The target is D477, a bacterial protein or one domain of it.

Target sequence: MSKTSKQLKNKGRANRGPFLALPRDVLLSDAWAALTAHEVKLLVDMGAALRGSNNGDLSCTWAAMHQRGWASRDTLARALAGLLSRGFITLTRQGGRRVCSLYAVTWLPVDECGGKLDVKPRPVPANTWRDWQPQKIVDTPTVSSKHAHRVNGHTEAPLLTRLPC

Starting binder: DEEEEEYRREYEGNMRTLREEMEEARRQGASEGMIENYRKVIEHYRRMYENAMEELEEERRKRQ

Computed backbone of the complex, before any changes:
């Protein structure tokens, strides 16, 4: 039975609802290592809507994501920008006042999605995450703009330093 | 109204960070494709902000 385990797993997973598949090369990439926890959560929340023929028709509206436990529009928007920057998703329709933006994960082909996309279907995955390069660590011992930004919204709070107690 | 101001302030900081990431990638010799992807992300982030501000302003007016 050359396909015993794979065939049985596929047949047992004929209902596309049971899981989201994440390829190991995606998970082990430098781009993945650069993701924040919020970005990982968002990718999974968006990927949960994949049904095998709708890659390109994924959305990230505040109303839907708020119901998924997102508490801040800013945090959601930052996570989405991070996924786009790292190349795990791509914009397939630019939203506006009356319609939401749509996205595709880049490790799968882009589907036709009923003709609603601004892009052509793509039978070969873009895999844009492969092009992302880790940035050199900037060593700035003084209070830099980058360091100051992290301190203002970062886990290393001056309070720990001020409370040696 | 305070929510709108805080969102604007956070947006400006995040946009600055995105632009800095793009410039650092360029200095490190990132491909033209990676740089172009950053440009697209920056433009999309701006449009998302504009749409969100319109939503927040509409919600404020409904609350009166």
């Amino acid at each position: 039975m050359s396909k015993t385990s794979k065939q049985l797993k596929n047949k047992g997973r004929a209902n596309r609802g049971p899981f989201l598949a994440l390829p190991r090369d995606v998970l082990l990439s430098d781009a993945w290592a650069a993701l924040t926890a919020h970005e990982v959560k968002l990718l999974v929340d968006m990927g949960a809507a994949l049904r095998g023929s709708n890659n390109g028709d994924l959305s990230c509206t505040w109303a839907a994501m708020h119901q998924r436990g997102w508490a801040s529009r800013d945090t959601l928007a930052r996570a989405l920008a991070g996924l786009l920057s790292r190349g795990f998703i791509t914009l397939t329709r630019q939203g506006g006042r009356r319609v939401c933006s749509l996205y595709a994960v880049t490790w799968l082909p882009v589907d036709e999605c009923g003709g609603k996309l601004d892009v052509k279907p793509r039978p070969v995955p873009a895999n844009t995450w492969r092009d992302w390069q880790p940035q050199k660590i900037v060593d700035t011992p003084t209070v830099s703009s980058k360091h100051a930004h992290r301190v203002n919204g970062h886990t290393e709070a001056p309070l720990l330093t001020r409370l040696p107690c | 109204d305070e929510e709108e101001e805080e969102y604007r302030r956070e947006y400006e900081g995040n946009m600055r960070t995105l632009r800095e990431e793009m410039e650092e990638a360029r200095r490190q010799g990132a491909s033209e494709g990676m740089i172009e992807n950053y440009r697209k992300v920056i433009e999309h982030y701006r449009r998302m902000y504009e749409n969100a501000m319109e939503e927040l302003e509409e919600e404020r007016r409904k609350r009166q």

All structures and binding outcomes here were predicted by computation, and none was measured.

## Step 1: R16→K + E21→D

The starting binder was the first template. In its helix 1, R16 had no steady target contact, while E21 formed a salt bridge with target R86 and a backbone hydrogen bond with target Q135. What was modeled was R16→K + E21→D, and it appeared to impair binding severely. No reliable complex emerged. The shorter aspartate may have fallen short of R86, though neither edit was tested alone.

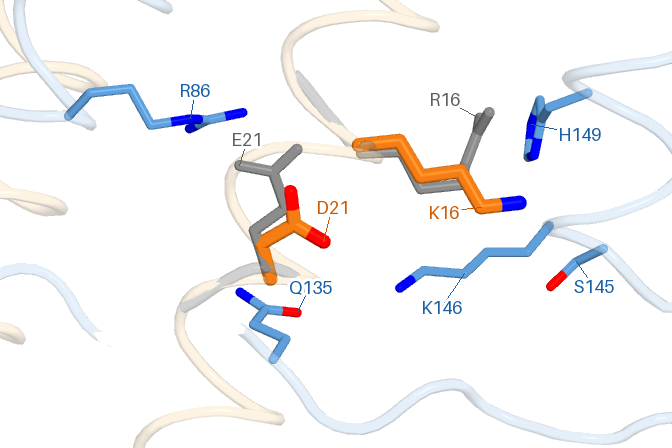
R16→K + E21→D overlaid on the template's pose near target R86 and Q135, with old side chains gray, new ones orange and target residues blue. The close-ups each come from a single predicted structure, whose polar contacts are dashed; some don't hold up in repeat predictions, and the text doesn't count them.

## Step 2: E20→Y + M34→F

Binder E20, in helix 1, had no consistent partner, while M34, in helix 2, rested against target W132 and Q133. With E20→Y + M34→F, the binder may well have bound far less avidly. Its placement became uncertain, perhaps because a rigid ring fitted poorly where flexible methionine had sat.

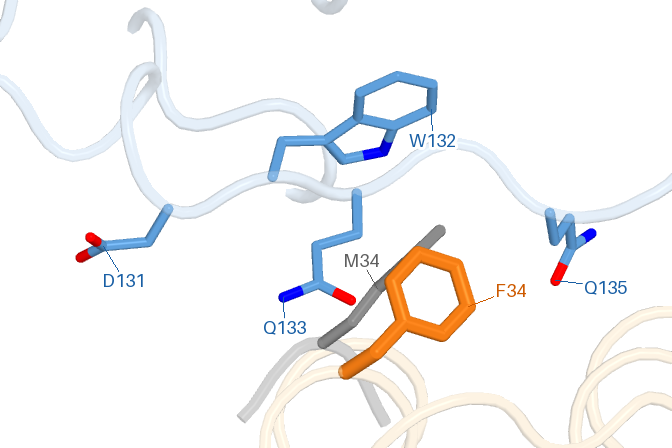
M34→F beside target W132 and Q133.

## Step 3: E21→Q + E55→W

Both binder glutamates formed salt bridges, E21 with target R86 and E55, in helix 2, with target R73. The predicted effect of E21→Q + E55→W on affinity was strongly detrimental. No dependable binding mode was found. Removing two charges that complemented target arginines was a plausible cause.

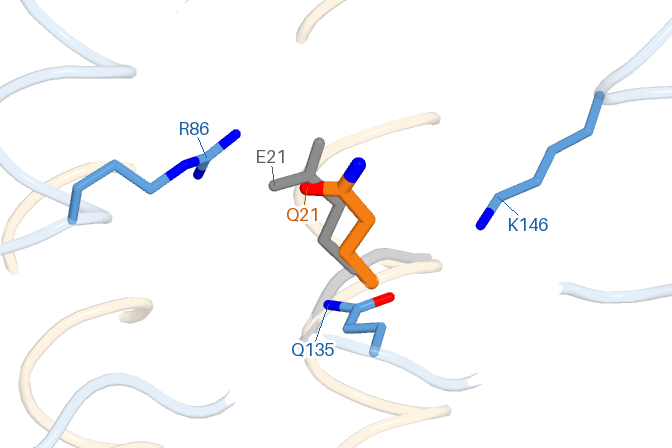
E21→Q overlaid on the template's pose near target R86 and Q135.

## Step 4: Y38→F + N51→A

Along binder helix 2, Y38 touched target S85 and N51 touched target G96. Next to the template, the Y38→F + N51→A variant was predicted to bind much worse. It could not be placed with confidence. Each edit removed a polar group that may have suited the nearby serine or loop backbone.

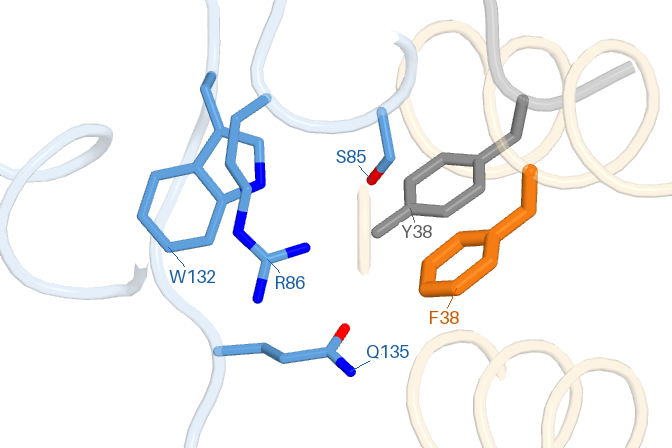
Y38→F near target S85 and R86.

## Step 5: E10→R

Binder E10, in helix 1, lay against target D74, bringing two negative charges together. E10→R was likely a major setback. The prediction gave no trustworthy contacts to explain it. Arginine should attract D74, but its bulk or repulsion from neighboring target R73 may have outweighed that.

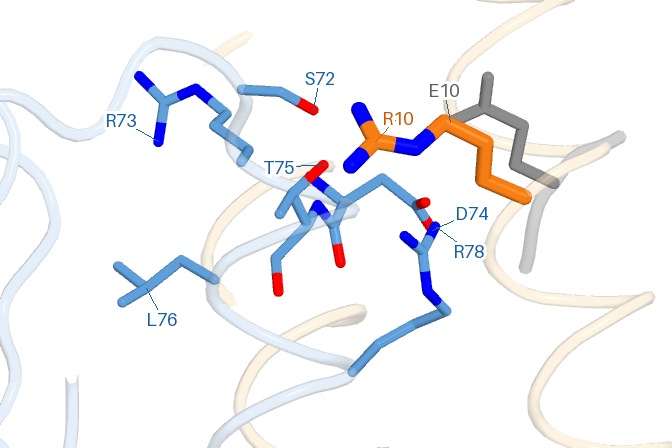
E10→R overlaid on the template's pose near target R73, D74 and R78.

## Step 6: Y38→F + H44→Y

Binder Y38 met target S85. H44, midway along helix 2, nestled against target L91 and Y103 and hydrogen-bonded to target Q94 and Y103. When Y38→F + H44→Y was modeled, it appeared to weaken binding greatly. The complex was left poorly defined. Tyrosine probably could not reproduce histidine's hydrogen-bond geometry, although Y38→F, shared with step 4, could have explained both losses.

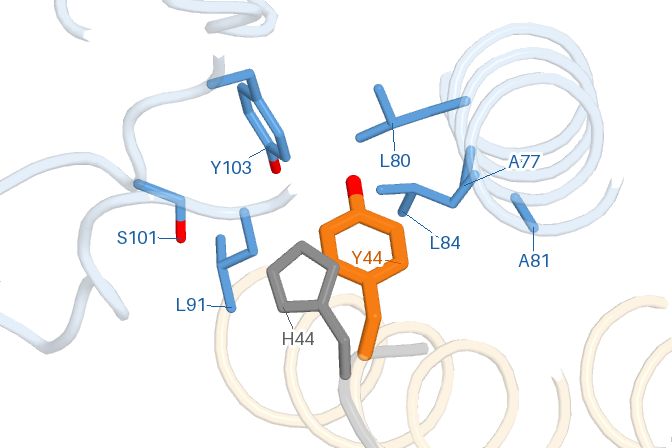
H44→Y overlaid on the template's pose near target L91 and Y103.

## Step 7: E10→D

This edit shortened binder E10, the acid against target D74, by one methylene. With E10→D, the binder may well have bound more avidly, and this variant became the template. D10 still touched D74 with the like charges close, so the contacts did not explain the predicted gain. Together with step 5, it suggested that charge pairing alone did not govern this position.

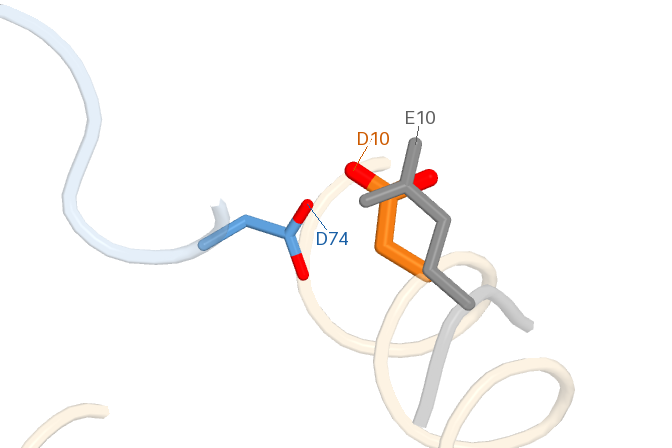
E10→D beside target D74.

## Step 8: L18→M + E24→R

In binder helix 1, L18 leaned on target A81 and E24 on target Q135. The expected effect of L18→M + E24→R on affinity was highly detrimental. The binder adopted a different pose, with M18 against target A81 and L84, and R24 near the like charge of target R78. An extra positive charge may have suited this arginine-rich surface poorly.

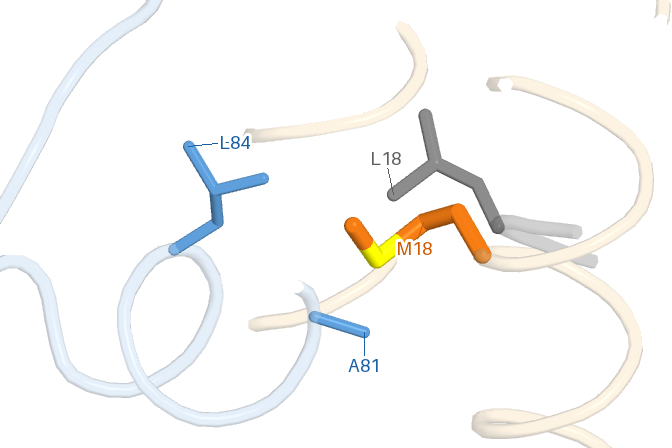
L18→M near target A81 and L84, with the old binder superimposed on the new pose.

## Step 9: L18→N

Binder L18 made a nonpolar contact with A81 on a target helix. Compared with the template, the L18→N variant was computed to bind far worse. No convincing arrangement was found. Asparagine is close to leucine in size, so the likely cost was burying a polar amide against alanine's methyl group.

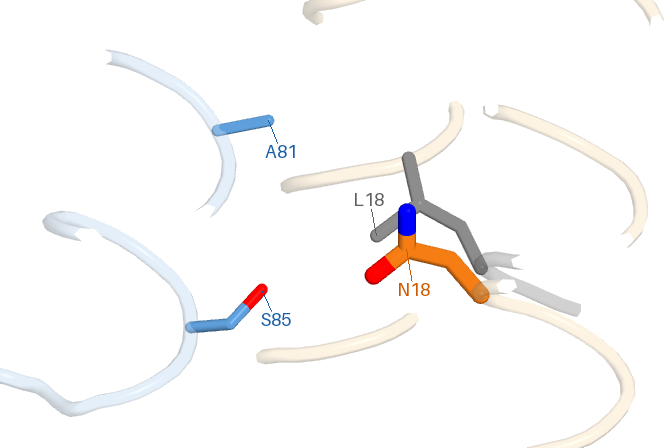
L18→N overlaid on the template's pose near target A81 and S85.

## Step 10: L56→T

In the current template, L56, late in helix 2, lay against target R73. L56→T was likely a large setback. The binder's position became unreliable in the model. Threonine may have been too short to cover the arginine's aliphatic stem, and its β-branching also suits helices less well.

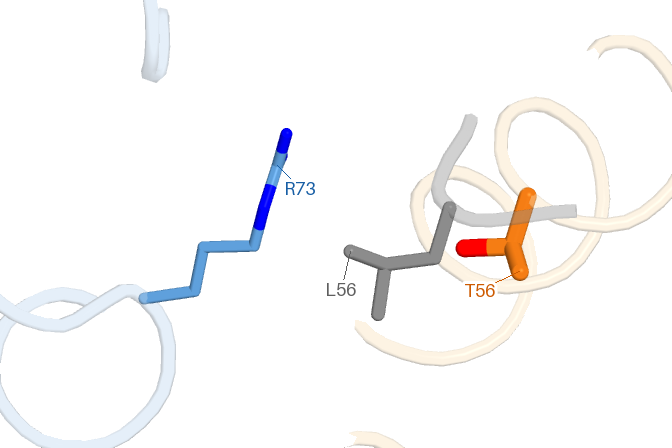
L56→T overlaid on the template's pose beside target R73.

## Step 11: A30→G + M34→K

A30, in the binder's connecting loop, grazed target Q133, while binder M34 sat against target W132 and Q133. The modeled change was A30→G + M34→K, and it appeared to impair binding badly. No clear pose resulted. Lysine may have put a charge where a nonpolar contact was preferred, and glycine may have loosened the loop.

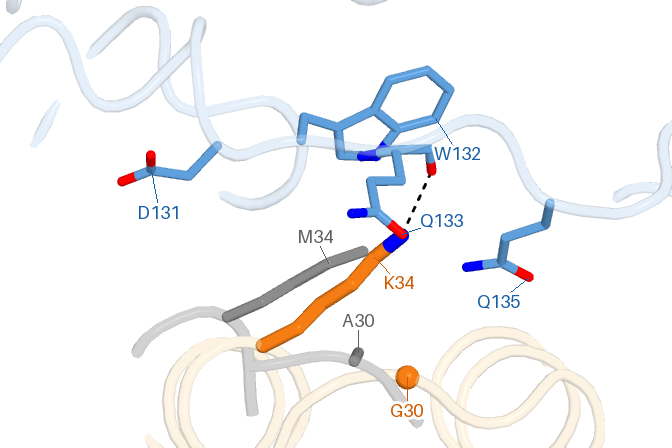
A30→G + M34→K near target W132 and Q133.

## Step 12: E24→G + V41→F

Binder E24 touched target Q135, and V41, in helix 2, fitted against target A81 and L84. With E24→G + V41→F, the binder may well have held the target much less tightly. The prediction left its location in doubt. Phenylalanine could have crowded the closely packed helices, while glycine could have destabilized helix 1.

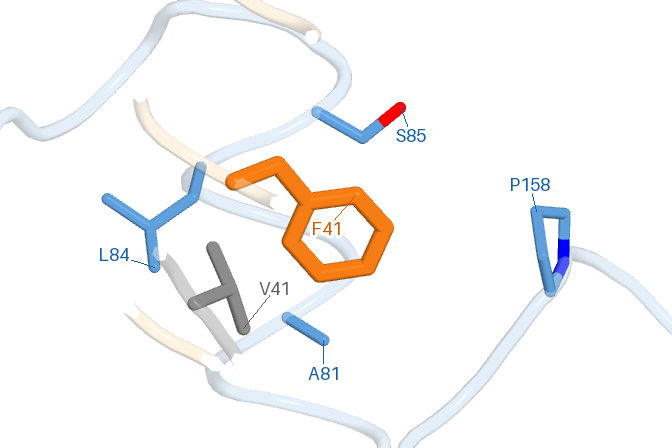
V41→F near target A81, L84 and S85.

## Step 13: Q28→D + Y45→K

Binder Q28, late in helix 1, only brushed target K136 in this template, while Y45, in helix 2, covered target A77 and A81. The computed effect of Q28→D + Y45→K on affinity was very detrimental. The binder took up another pose, in which D28 had no steady partner and K45 just reached target A21. Losing the aromatic ring over the two alanines may have undermined the original fit.

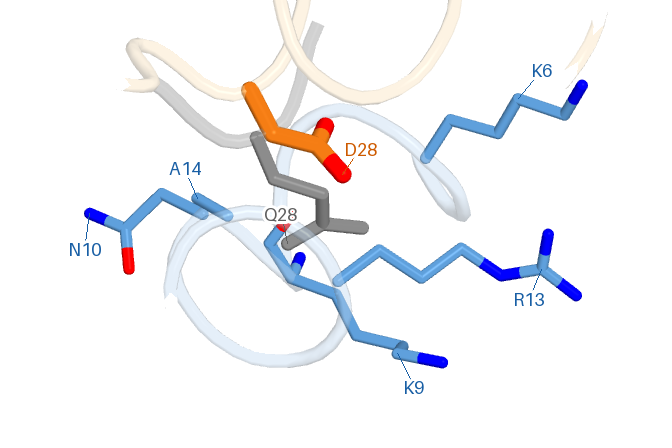
Q28→D with target K9, N10 and R13, the old binder superimposed on the new pose.

## Step 14: Y7→H + L18→A

Binder Y7, early in helix 1, lay across target R73 and D74, and binder L18 met target A81. Beside the template, the Y7→H + L18→A variant was expected to bind far more weakly. It yielded no credible complex. Both side chains shrank, so lost packing was a reasonable explanation, consistent with the sensitivity of position 18 in step 9.

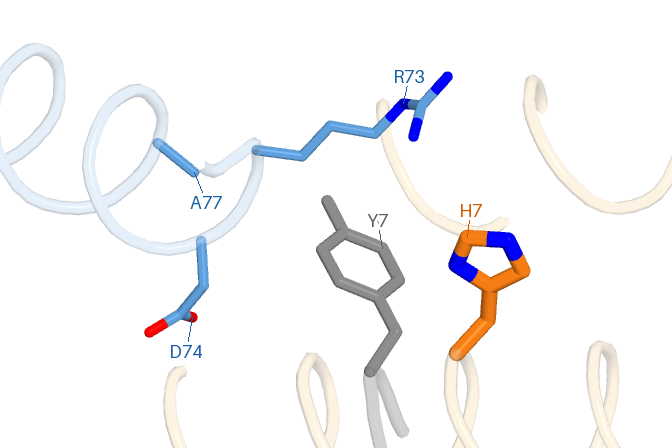
Y7→H near target R73 and D74.

## Step 15: V41→L + E55→D

Binder V41 contacted target A81 and L84, and binder E55 formed its salt bridge with target R73. V41→L + E55→D was likely a serious setback. The model could not place this variant securely. Both edits kept the chemical class, which pointed to geometry: leucine may have been too large, aspartate too short, or both.

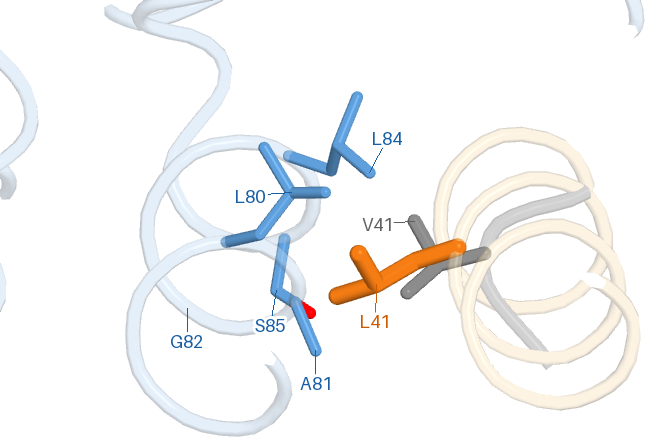
V41→L overlaid on the template's pose near target A81 and L84.

## Step 16: D10→M + N14→T

Binder D10 sat against the like-charged target D74. One turn along helix 1, N14 hydrogen-bonded to D74 and touched target R78. What was modeled here was D10→M + N14→T, and it appeared to enhance binding, so both edits were kept.

The pose shifted. M10 lay against target R73, D74 and A77, while T14 only skimmed target A77, R78 and A81. New hydrogen bonds reached the target backbone, from binder Y45 to A77 and A81 and from binder N51 to G95. Meanwhile, binder V41 lost its contact with target A81, and binder M48 with target L80. Methionine plausibly relieved repulsion and added packing, and threonine may have allowed the shift, but their contributions could not be separated.

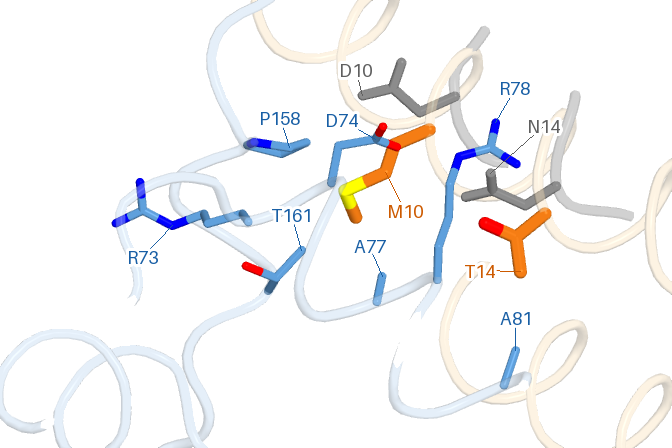
D10→M + N14→T near target R73, D74, A77 and R78, with the old binder superimposed on the new pose.

## The resulting design

The best design came from step 16 and differed from the start by E10→M + N14→T. It was predicted to bind far better than the starting binder, with a confidently modeled interface.

Final binder: DEEEEEYRRMYEGTMRTLREEMEEARRQGASEGMIENYRKVIEHYRRMYENAMEELEEERRKRQ

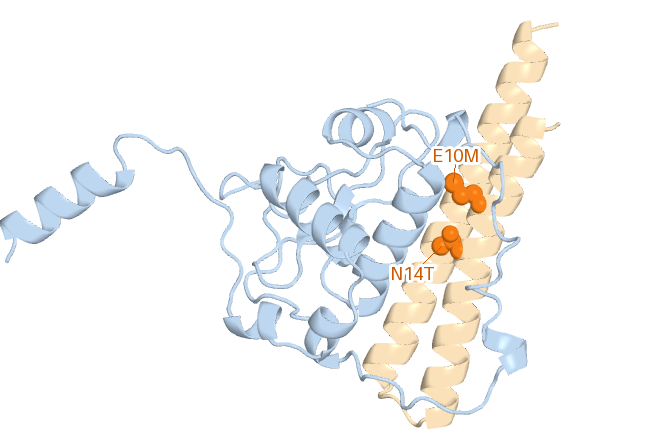
The whole final complex, with the target pale blue, the binder pale orange and side chains that differ from the start as orange spheres.

## What this target wants

The predictions favored nonpolar and aromatic side chains along the target helix from R73 to S85, supplied by binder M10, L18, Y38, V41 and Y45. At binder position 10, aspartate beat glutamate and arginine fared far worse, while neutral, flexible methionine did best in combination with T14. Single edits supported leucine at position 18 and, in the intermediate template, at 56.

Around that core, the favored model paired binder E21 with target R86, binder M34 with target W132 and Q133, and binder H44 with target L91, Q94 and Y103. These sites appeared to suit a long acid, a flexible nonpolar chain and a compact hydrogen-bonding ring, respectively, though the evidence came from paired edits. Binder Q28, N37, Y45 and N51 added hydrogen bonds to the target backbone.

The predictions disfavored variants that added positive charge at the interface, shortened or removed the salt-bridging glutamates, enlarged V41, or made hydrophobic contacts smaller or more polar.